User: The target is acyl carrier protein from Actinomycetes.

Target sequence: MTSALEVVRQEINEQVRQRATAVLMLTSGDPEVEEPNDLGDLDSFSVVQLILSLEDYYQVSLLEDMPTFEGKTFEDLTEFVIERIDRQEAAAEANKAGTAG

Starting nanobody, numbered sequentially along its chain: EVQLAESGGGLVEPGGSLRLSCAASGRNIKLYILGWGRQAPGKQRELVATIAANGNAEYVDSVKGRFTISRDNAKNTVYLQMNSLKPEDTAVYYCNAERVRLYGPPYDSWGQGTQVTVSS

Co-folded model of the target and the binder:
């Protein structure tokens, strides 16, 4: 049985791959690009566009922590996205508890 | 936390159909496992359908082929299409949302319920 967390990883990874491909199509002007294999197949501008697309979709802040990101694979980026979403949601829940400002 | 509001319940004849809706607010549901539970009089609440973040749906045997769960992440909404309804489907139906996390227990939320009555 695939764990519930693994399902979340798979969903985010699919979004990362689809958006990476879409960004590459736009920045290259070629609608027939092959899916990139990892982040190394994108230039720095395209990586920023990918990150902004993910920020908008998941309503999460990612760019402020990109200097700490050292991964190369889409799986590495997937884990980064999960951690940031969890951290952001946990902070919002703590504020609603009304014990920390 | 996510807040859930069900609608679409009512009285229907055996063999009829209903579509339940559940509007979520407070959080987007993109990474949630969504579901529908039901509680018949004198019975414990049972989960009858779930849909994972990737769209994979699972059903208990008693509703397979008759009920369809779906999600619309853009509208922050989950649905249950109920066809070929039987008197034994009579229950209060509750929307459920579960958010698994890397660390700690999952967040788990239930709505207030909507009554479905299948009777002649």
């Amino acid at each position: 049985m695939t764990s519930a967390l693994e399902v979340v990883r798979q969903e985010i990874n699919e979004q990362v791959r689809q958006r990476a491909t879409a960004v590459l199509m736009l920045t290259s002007g070629d609608p027939e690009v092959e899916e990139p294999n990892d982040l190394g197949d994108l230039d720095s501008f395209s990586v920023v566009q990918l990150i902004l697309s993910l920020e908008d979709y998941y309503q999460v802040s990612l760019l402020e922590d990109m200097p700490t990101f050292e991964g190369k694979t889409f799986e590495d980026l997937t884990e980064f996205v999960i951690e940031r979403i969890d951290r952001q949601e946990a902070a919002a829940e703590a504020n609603k508890a009304g014990t920390a400002g | 936390e996510v807040q859930l509001a069900e609608s679409g319940g009512g009285l229907v004849e055996p063999g009829g159909s209903l579509r339940l809706s559940c509007a979520a607010s407070g959080r987007n549901i993109k990474l949630y496992i969504l579901g529908w539970g039901r509680q018949a009089p004198g019975k414990q609440r049972e989960l009858v359908a779930t849909i994972a973040a990737n769209g994979n749906a699972e059903y208990v045997d008693s509703v397979k082929g008759r009920f369809t769960i779906s999600r619309d992440n853009a509208k922050n909404t989950v649905y249950l299409q109920m066809n070929s309804l039987k008197p034994e489907d009579t229950a209060v139906y509750y929307c459920n949302a579960e958010r698994v996390r890397l660390y700690g227990p999952p967040y788990d939320s239930w709505g207030q319920g909507t009554q479905v009555t299948v009777s002649s």

Reply: All structures and binding outcomes here come from computation, and none is a measurement.

User: Are lysine 30 to isoleucine, alanine 53 to isoleucine and proline 105 to aspartate together expected to enhance or reduce affinity?

Reply: They are expected to reduce it greatly. In the starting binder, Lys30 in CDR1 hydrogen-bonds to the target's Tyr57 backbone and lies against Tyr57 and Tyr58. Ala53 in CDR2 touches target Glu11, while Pro105 in CDR3 has no stable partner. The variant cannot be placed reliably, so the cause is unclear.

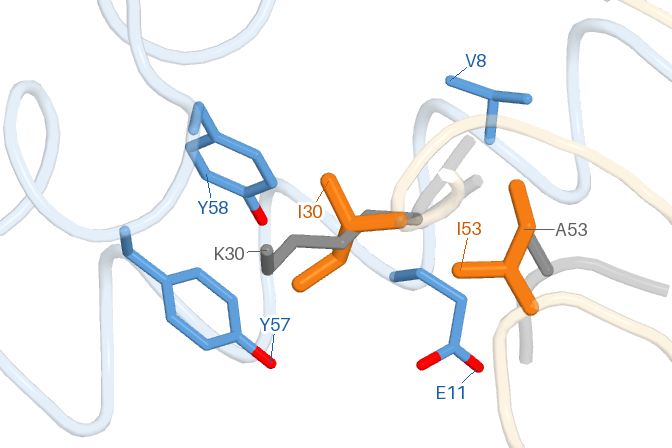
Lysine 30 to isoleucine and alanine 53 to isoleucine near target Glu11, Tyr57 and Tyr58, with old side chains grey, new ones orange and target residues blue. These views use one predicted model apiece and draw its polar contacts as dashes; a bond that most other predictions lack is treated as absent in the text.

User: Does a variant with asparagine 28 to proline, lysine 30 to isoleucine and asparagine 54 to glutamine bind more tightly than the parent, the best design so far?

Reply: No, predicted binding is far weaker. The parent's Asn28 in CDR1 grazes target Tyr58 and Gln59, and Asn54 in CDR2 rests on target Val7. Isoleucine cannot make Lys30's side-chain hydrogen bond, but without a dependable complex that is only one possible cause.

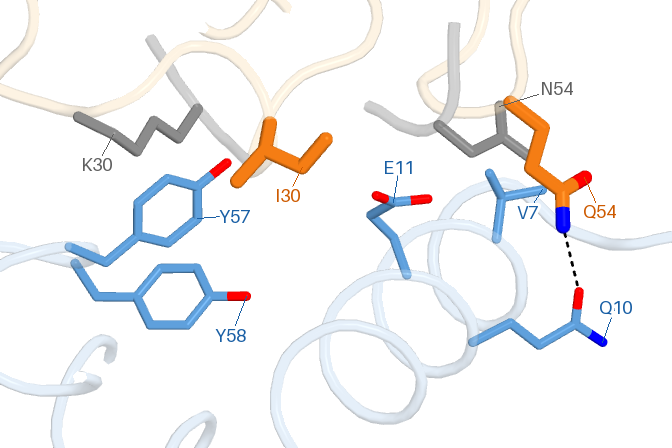
Lysine 30 to isoleucine and asparagine 54 to glutamine, with target Val7, Glu11, Tyr57 and Tyr58.

User: Do arginine 27 to glycine, asparagine 28 to serine and tyrosine 107 to glutamine favour binding or disfavour it?

Reply: They strongly disfavour it in the prediction, and no clear binding mode emerges. Target Glu93 forms a salt bridge with the parent's Arg27 in CDR1 and supports Tyr107 in CDR3. Removing both the charge and the ring may leave that helical site poorly held.

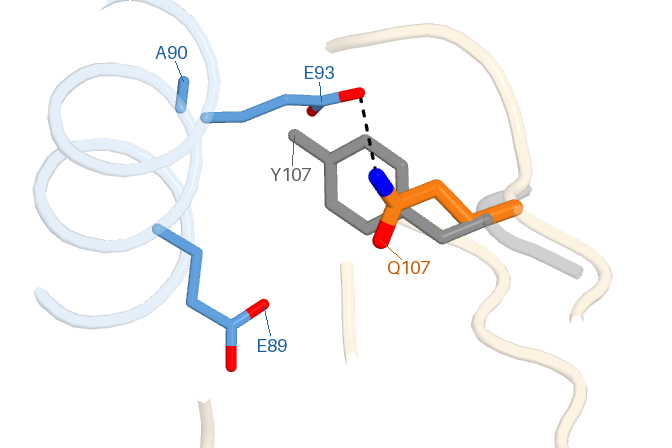
Tyrosine 107 to glutamine, with target Glu89, Ala90 and Glu93.

User: Tell me if combining alanine 53 to isoleucine, asparagine 54 to glutamine and leucine 102 to lysine compromises binding.

Reply: It doesn't; predicted binding strengthens, and this variant becomes the parent. Leu102 in CDR3 lies against target Leu5, Ile82 and Glu83. Lysine keeps the Leu5 contact and a backbone hydrogen bond to Asp86, and adds salt bridges to Glu79 and Glu83, despite the target's nearby Arg9. The larger Ile53 reaches target Val7 as well as Glu11, while Gln54 only brushes that helix. Charge pairing and added packing could both contribute.

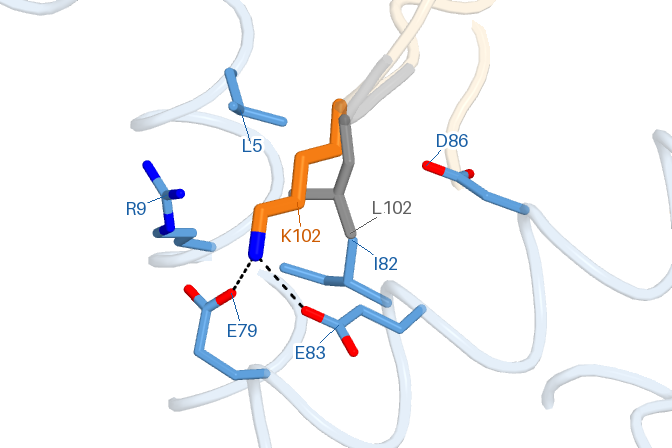
Leucine 102 to lysine, with target Leu5, Arg9, Glu79, Glu83 and Asp86.

User: Could lysine 102 to asparagine, tyrosine 103 to isoleucine and tyrosine 107 to methionine cost the binder some of its grip?

Reply: Yes, the modelled grip loosens sharply, leaving no trustworthy complex. Asparagine cannot form Lys102's salt bridges, and methionine replaces the ring against target Glu93. Tyr103 has no consistent contact in this parent. Any of these CDR3 substitutions could be responsible.

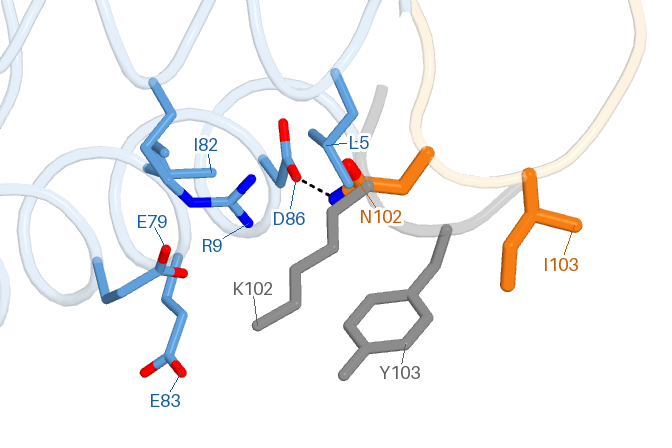
Lysine 102 to asparagine and tyrosine 103 to isoleucine, with target Glu79, Ile82, Glu83 and Asp86.

User: Is alanine 52 to proline expected to be affinity-enhancing or affinity-reducing?

Reply: It is expected to be enhancing, and it is carried forward. Neither residue at this CDR2 position holds a contact with the target, but the binder's Gln54 now settles against target Glu11 and hydrogen-bonds to Glu14. Proline restricts the backbone, so it may hold the loop in a useful shape.

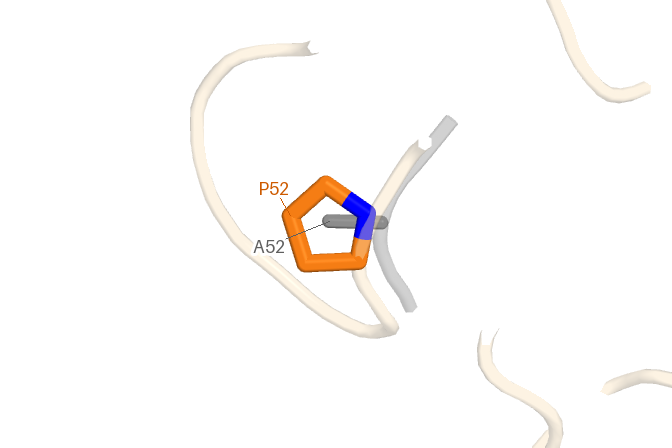
Alanine 52 to proline, with no target residue close enough to draw.

User: Does the variant with only lysine 30 to isoleucine bind more tightly than the parent?

Reply: No, it is predicted to bind more weakly, and the parent stays. Ile30 still lies against target Tyr57 and Tyr58 but loses the hydrogen bond to the Tyr57 backbone, which the binder's Asn28 picks up. The binder's framework Glu1 also loses its backbone hydrogen bond to target Glu93. These exchanges don't clearly explain the decline.

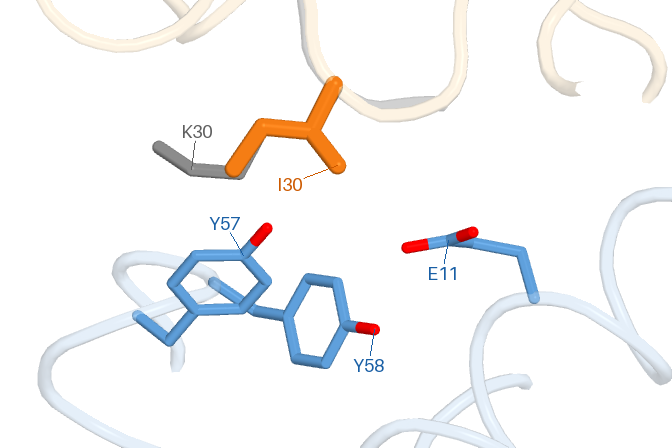
Lysine 30 to isoleucine, with target Glu11, Tyr57 and Tyr58.

User: Does asparagine 28 to proline favour binding or disfavour it?

Reply: Neither, the prediction suggests, and it is not kept. This parent's Asn28 hydrogen-bonds to the target's Tyr58 backbone, whereas proline rests against Gln59 in a target loop. The binder's Arg27 gains hydrogen bonds to the backbone of both residues, which may compensate.

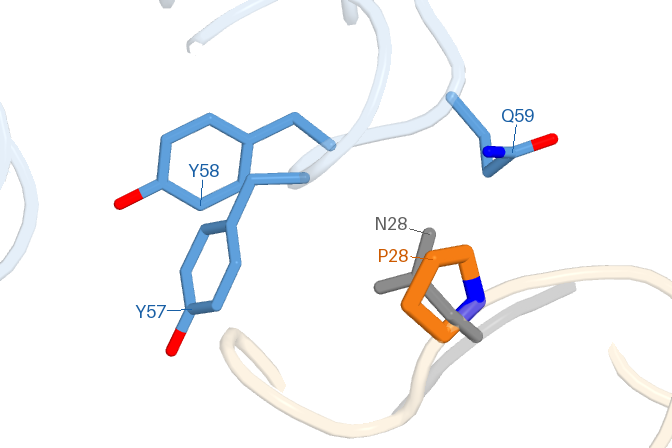
Asparagine 28 to proline, with target Tyr57, Tyr58 and Gln59.

User: Tell me if lysine 30 to arginine, leucine 31 to glycine and tyrosine 107 to leucine compromise binding.

Reply: Yes, predicted binding is badly compromised, with no credible placement. The parent's Leu31 in CDR1 sits against target Val8, Ile12 and Tyr58, a hydrophobic patch that glycine cannot fill. That is a plausible cause, although Lys30's hydrogen bond and Tyr107's packing are also at stake.

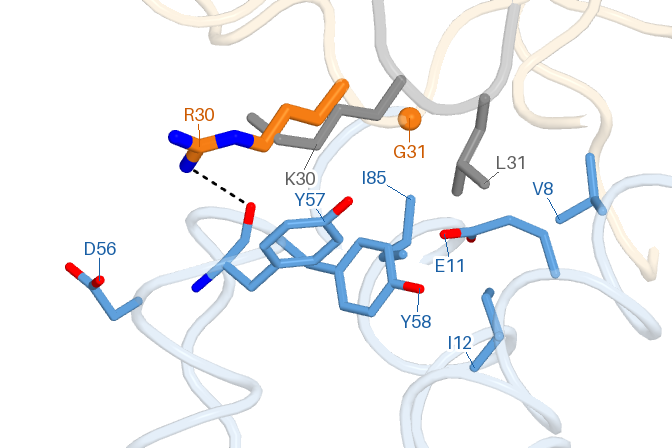
Lysine 30 to arginine and leucine 31 to glycine, with target Val8, Ile12, Tyr57 and Tyr58.

User: Could leucine 31 to methionine, arginine 101 to tyrosine and tyrosine 107 to isoleucine loosen the binder's grip?

Reply: Yes, the predicted grip is much looser, and the complex is too uncertain to read. Methionine keeps position 31 hydrophobic but changes its shape. The parent's Arg101 in CDR3 only skims target Leu5 and Asp86, yet its charge may suit this acidic surface. Tyr107's ring is gone too, so the effects cannot be separated.

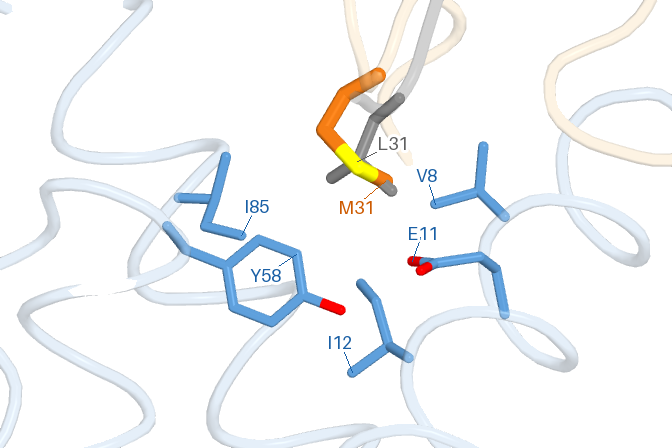
Leucine 31 to methionine, with target Val8, Ile12, Tyr58 and Ile85.

User: Is lysine 30 to isoleucine with aspartate 108 to serine expected to enhance or reduce affinity?

Reply: It is expected to enhance it, and both substitutions enter the parent. Ile30 keeps only the packing on target Tyr57, whose backbone now bonds to the binder's Asn28. The binder's Arg27 gains packing on target Glu93 and a hydrogen bond to the Glu89 backbone. Position 108 in CDR3 has no lasting contact before or after. Since Ile30 alone weakens predicted binding in the same parent, Ser108 appears to make the difference, perhaps by removing a negative charge opposite an acidic target.

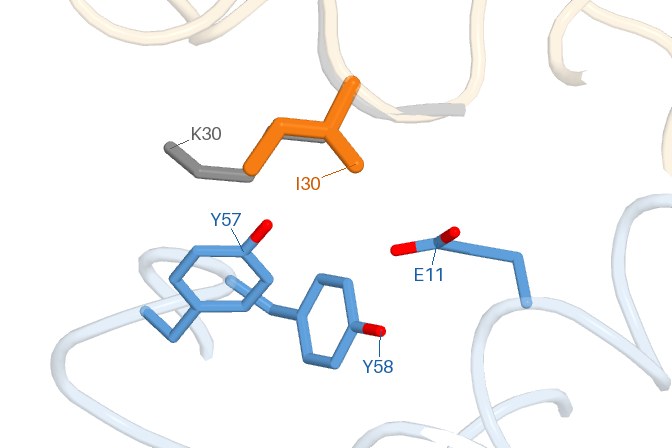
Lysine 30 to isoleucine, with target Glu11, Tyr57 and Tyr58.

User: Does a variant with leucine 31 to phenylalanine and tyrosine 32 to tryptophan bind more tightly than the parent?

Reply: No, computed binding is far weaker, and no reliable arrangement appears. The parent's Leu31 now fits against target Ile12, Tyr58 and Ile85, while its CDR1 neighbour Tyr32 grazes target Glu89. Enlarging both side chains may crowd the site.

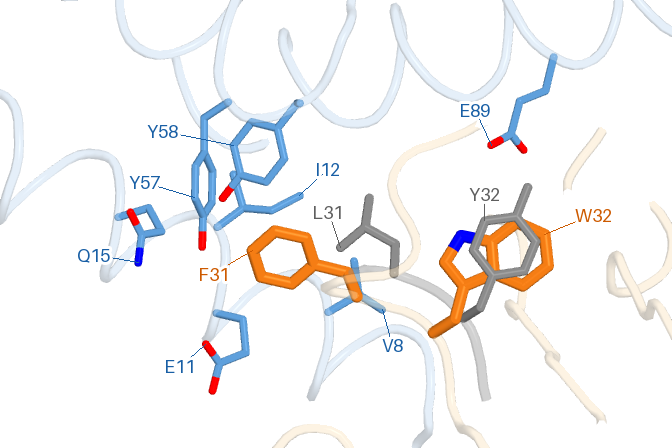
Leucine 31 to phenylalanine and tyrosine 32 to tryptophan, with target Ile12, Tyr58 and Glu89.

User: Do tyrosine 32 to leucine, glutamine 54 to asparagine and lysine 102 to arginine favour binding or disfavour it?

Reply: They are predicted to disfavour it heavily. Arg102 preserves lysine's salt bridge to target Glu79 and backbone bond to Asp86. The shorter Asn54 still bonds to target Glu11 but loses Val7 and Glu14, and Leu32 gives up the faint Glu89 contact. The binder's Arg27 also shifts its salt bridge from target Glu93 to Glu89. The losses may add up, though none is isolated.

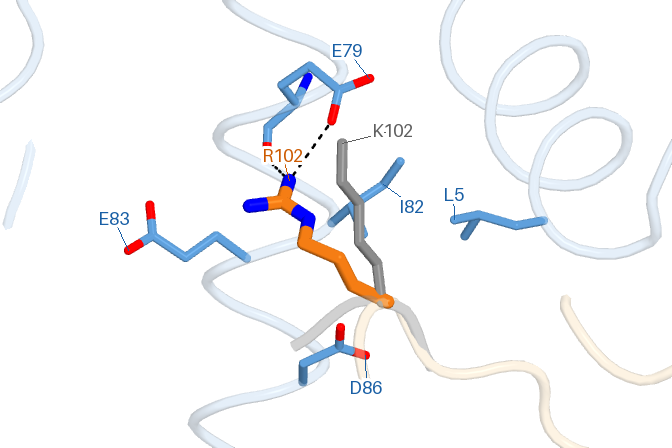
Lysine 102 to arginine, with target Glu79, Ile82 and Asp86.

User: Tell me if asparagine 28 to phenylalanine, tyrosine 32 to glycine and tyrosine 107 to lysine compromise binding.

Reply: Yes, modelled binding suffers severely, and the binder's placement is uncertain. The parent's Asn28 now hydrogen-bonds to target Gln59 and the Tyr57 backbone, which a phenylalanine side chain cannot do. The rings near target Glu89 and Glu93 also disappear, and a positive charge at 107 does not rescue the combination.

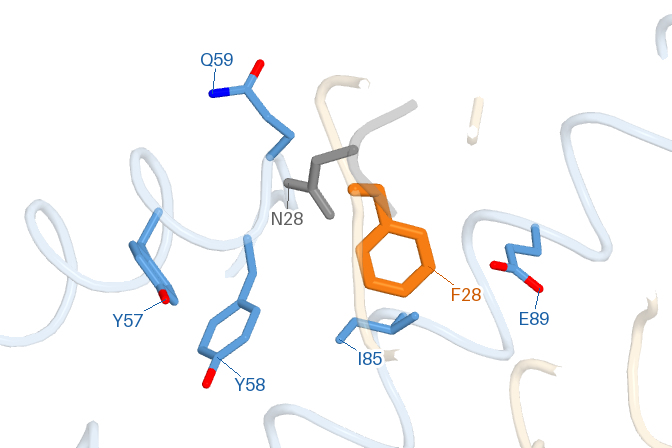
Asparagine 28 to phenylalanine, with target Tyr57, Tyr58 and Gln59.

User: Could tyrosine 103 to arginine cost the binder some of its grip?

Reply: Yes, the predicted grip loosens greatly. In this parent, Tyr103 lies along a target helix, touching Glu79, Ile82, Glu83, Asp86 and Arg87 and hydrogen-bonding to Glu79 and Asp86. Arginine holds none of these contacts, and the binder's Arg27 lets go of target Glu93. Despite the surrounding acids, this site seems to prefer a broad ring to a positive charge.

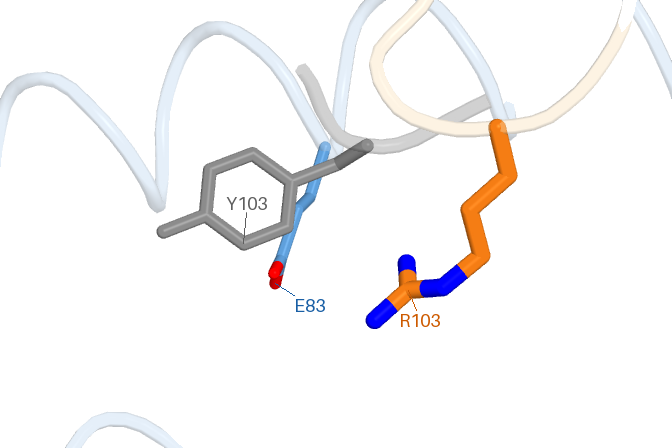
Tyrosine 103 to arginine near target Glu83, with the old binder laid onto the new pose.

User: Are leucine 31 to phenylalanine, tyrosine 103 to asparagine and tyrosine 107 to phenylalanine expected to enhance or reduce affinity?

Reply: They are expected to reduce it greatly, with no convincing complex. Asparagine is probably too small to cover the helix as Tyr103 does. Phe31 also adds bulk at the target's hydrophobic patch and Phe107 drops a hydroxyl near Glu93, so the cause remains open.

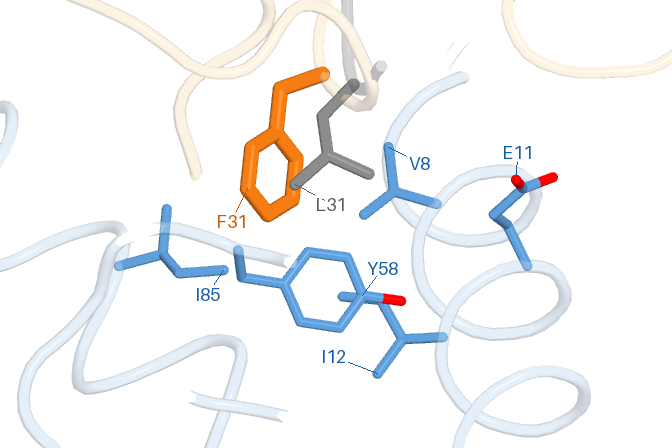
Leucine 31 to phenylalanine, with target Val8, Ile12, Tyr58 and Ile85.

User: Does the isoleucine 53 to arginine variant bind more tightly than the parent?

Reply: No, predicted binding is much weaker. Arginine gains a salt bridge to target Glu11 but gives up isoleucine's packing on Val7, and the binder's Gln54 loses its hydrogen bond to Glu14. A compact nonpolar side chain seems to suit this helix better than a long charged one.

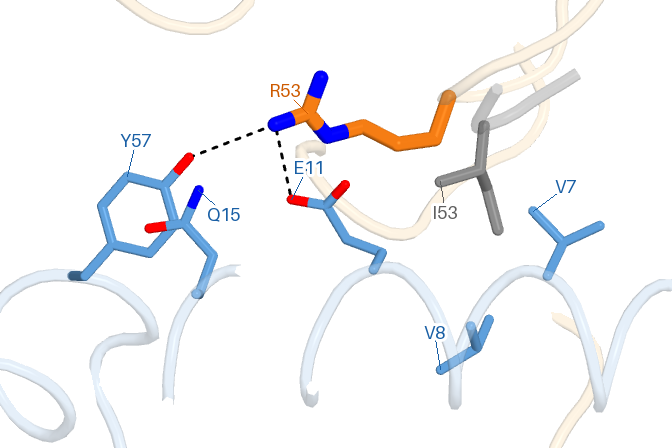
Isoleucine 53 to arginine, with target Val7, Val8 and Glu11.

User: Do tyrosine 32 to glutamate and proline 105 to glutamine favour binding or disfavour it?

Reply: They strongly disfavour it in the prediction. The parent's Tyr32 and Pro105 only brush target Glu89 and Ala90, respectively, and neither replacement keeps a contact. The binder's Val100 and Lys102 gain some packing, but Arg27 loses its hold on target Glu93 and the Glu89 backbone. Repulsion from Glu89 or a more flexible CDR3 could be responsible.

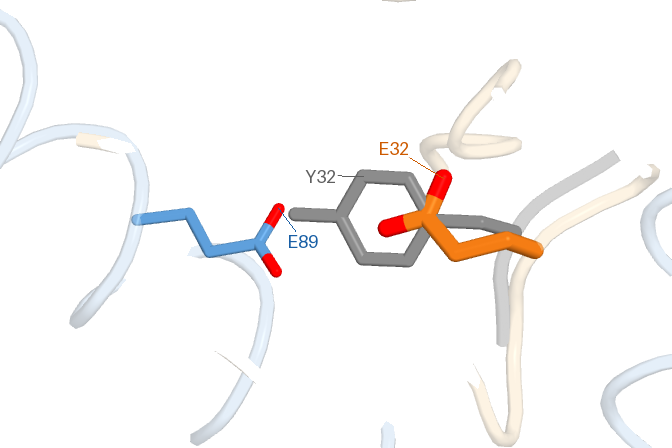
Tyrosine 32 to glutamate, with target Glu89.

User: Which design is best overall?

Reply: The parent carrying Ile30, Pro52, Ile53, Gln54, Lys102 and Ser108 is predicted to bind far better than the start, with a confidently modelled interface.

Final sequence: EVQLAESGGGLVEPGGSLRLSCAASGRNIILYILGWGRQAPGKQRELVATIPIQGNAEYVDSVKGRFTISRDNAKNTVYLQMNSLKPEDTAVYYCNAERVRKYGPPYSSWGQGTQVTVSS

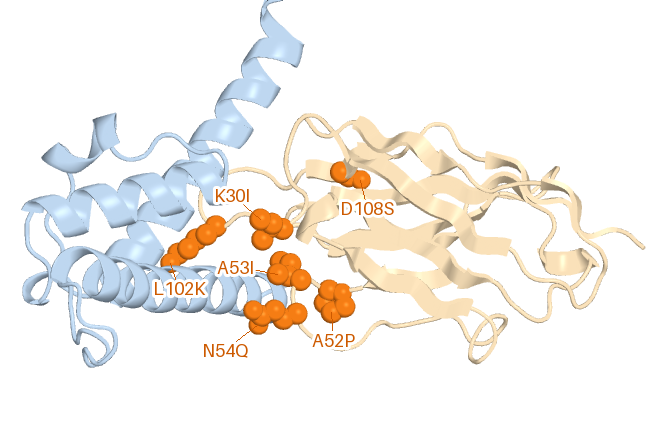
The final complex, with the target pale blue, the binder pale orange and side chains that differ from the start as orange spheres.

User: What does this target want from a binder?

Reply: The predictions favour positive side chains at particular places along its acidic helix: Arg27 at target Glu93, Arg99 at Asp86 and Glu89, Arg101 at Glu89 and Glu93, and Lys102 at Glu79. Beside them, position 103 favours tyrosine, for its ring and hydrogen bonding.

On the nonpolar surfaces, they favour aliphatic side chains: Leu31 against target Ile12, Tyr58 and Ile85, Ile53 against Val7, and Val100 against Ala4 and Leu5. Polar Asn28 bonds to target Tyr57 and Gln59, while Gln54 reaches Glu11 and Glu14. Pro52 seems to help indirectly, and Ile30 is favoured only in company with Ser108.

The clearest things to avoid are arginine at 53 or 103, where nearby acids do not make up for lost packing. Every variant replacing Leu31, Tyr32 or Tyr107 is also predicted to bind far worse, always with other substitutions present, so the predictions favour keeping them without showing that each is essential.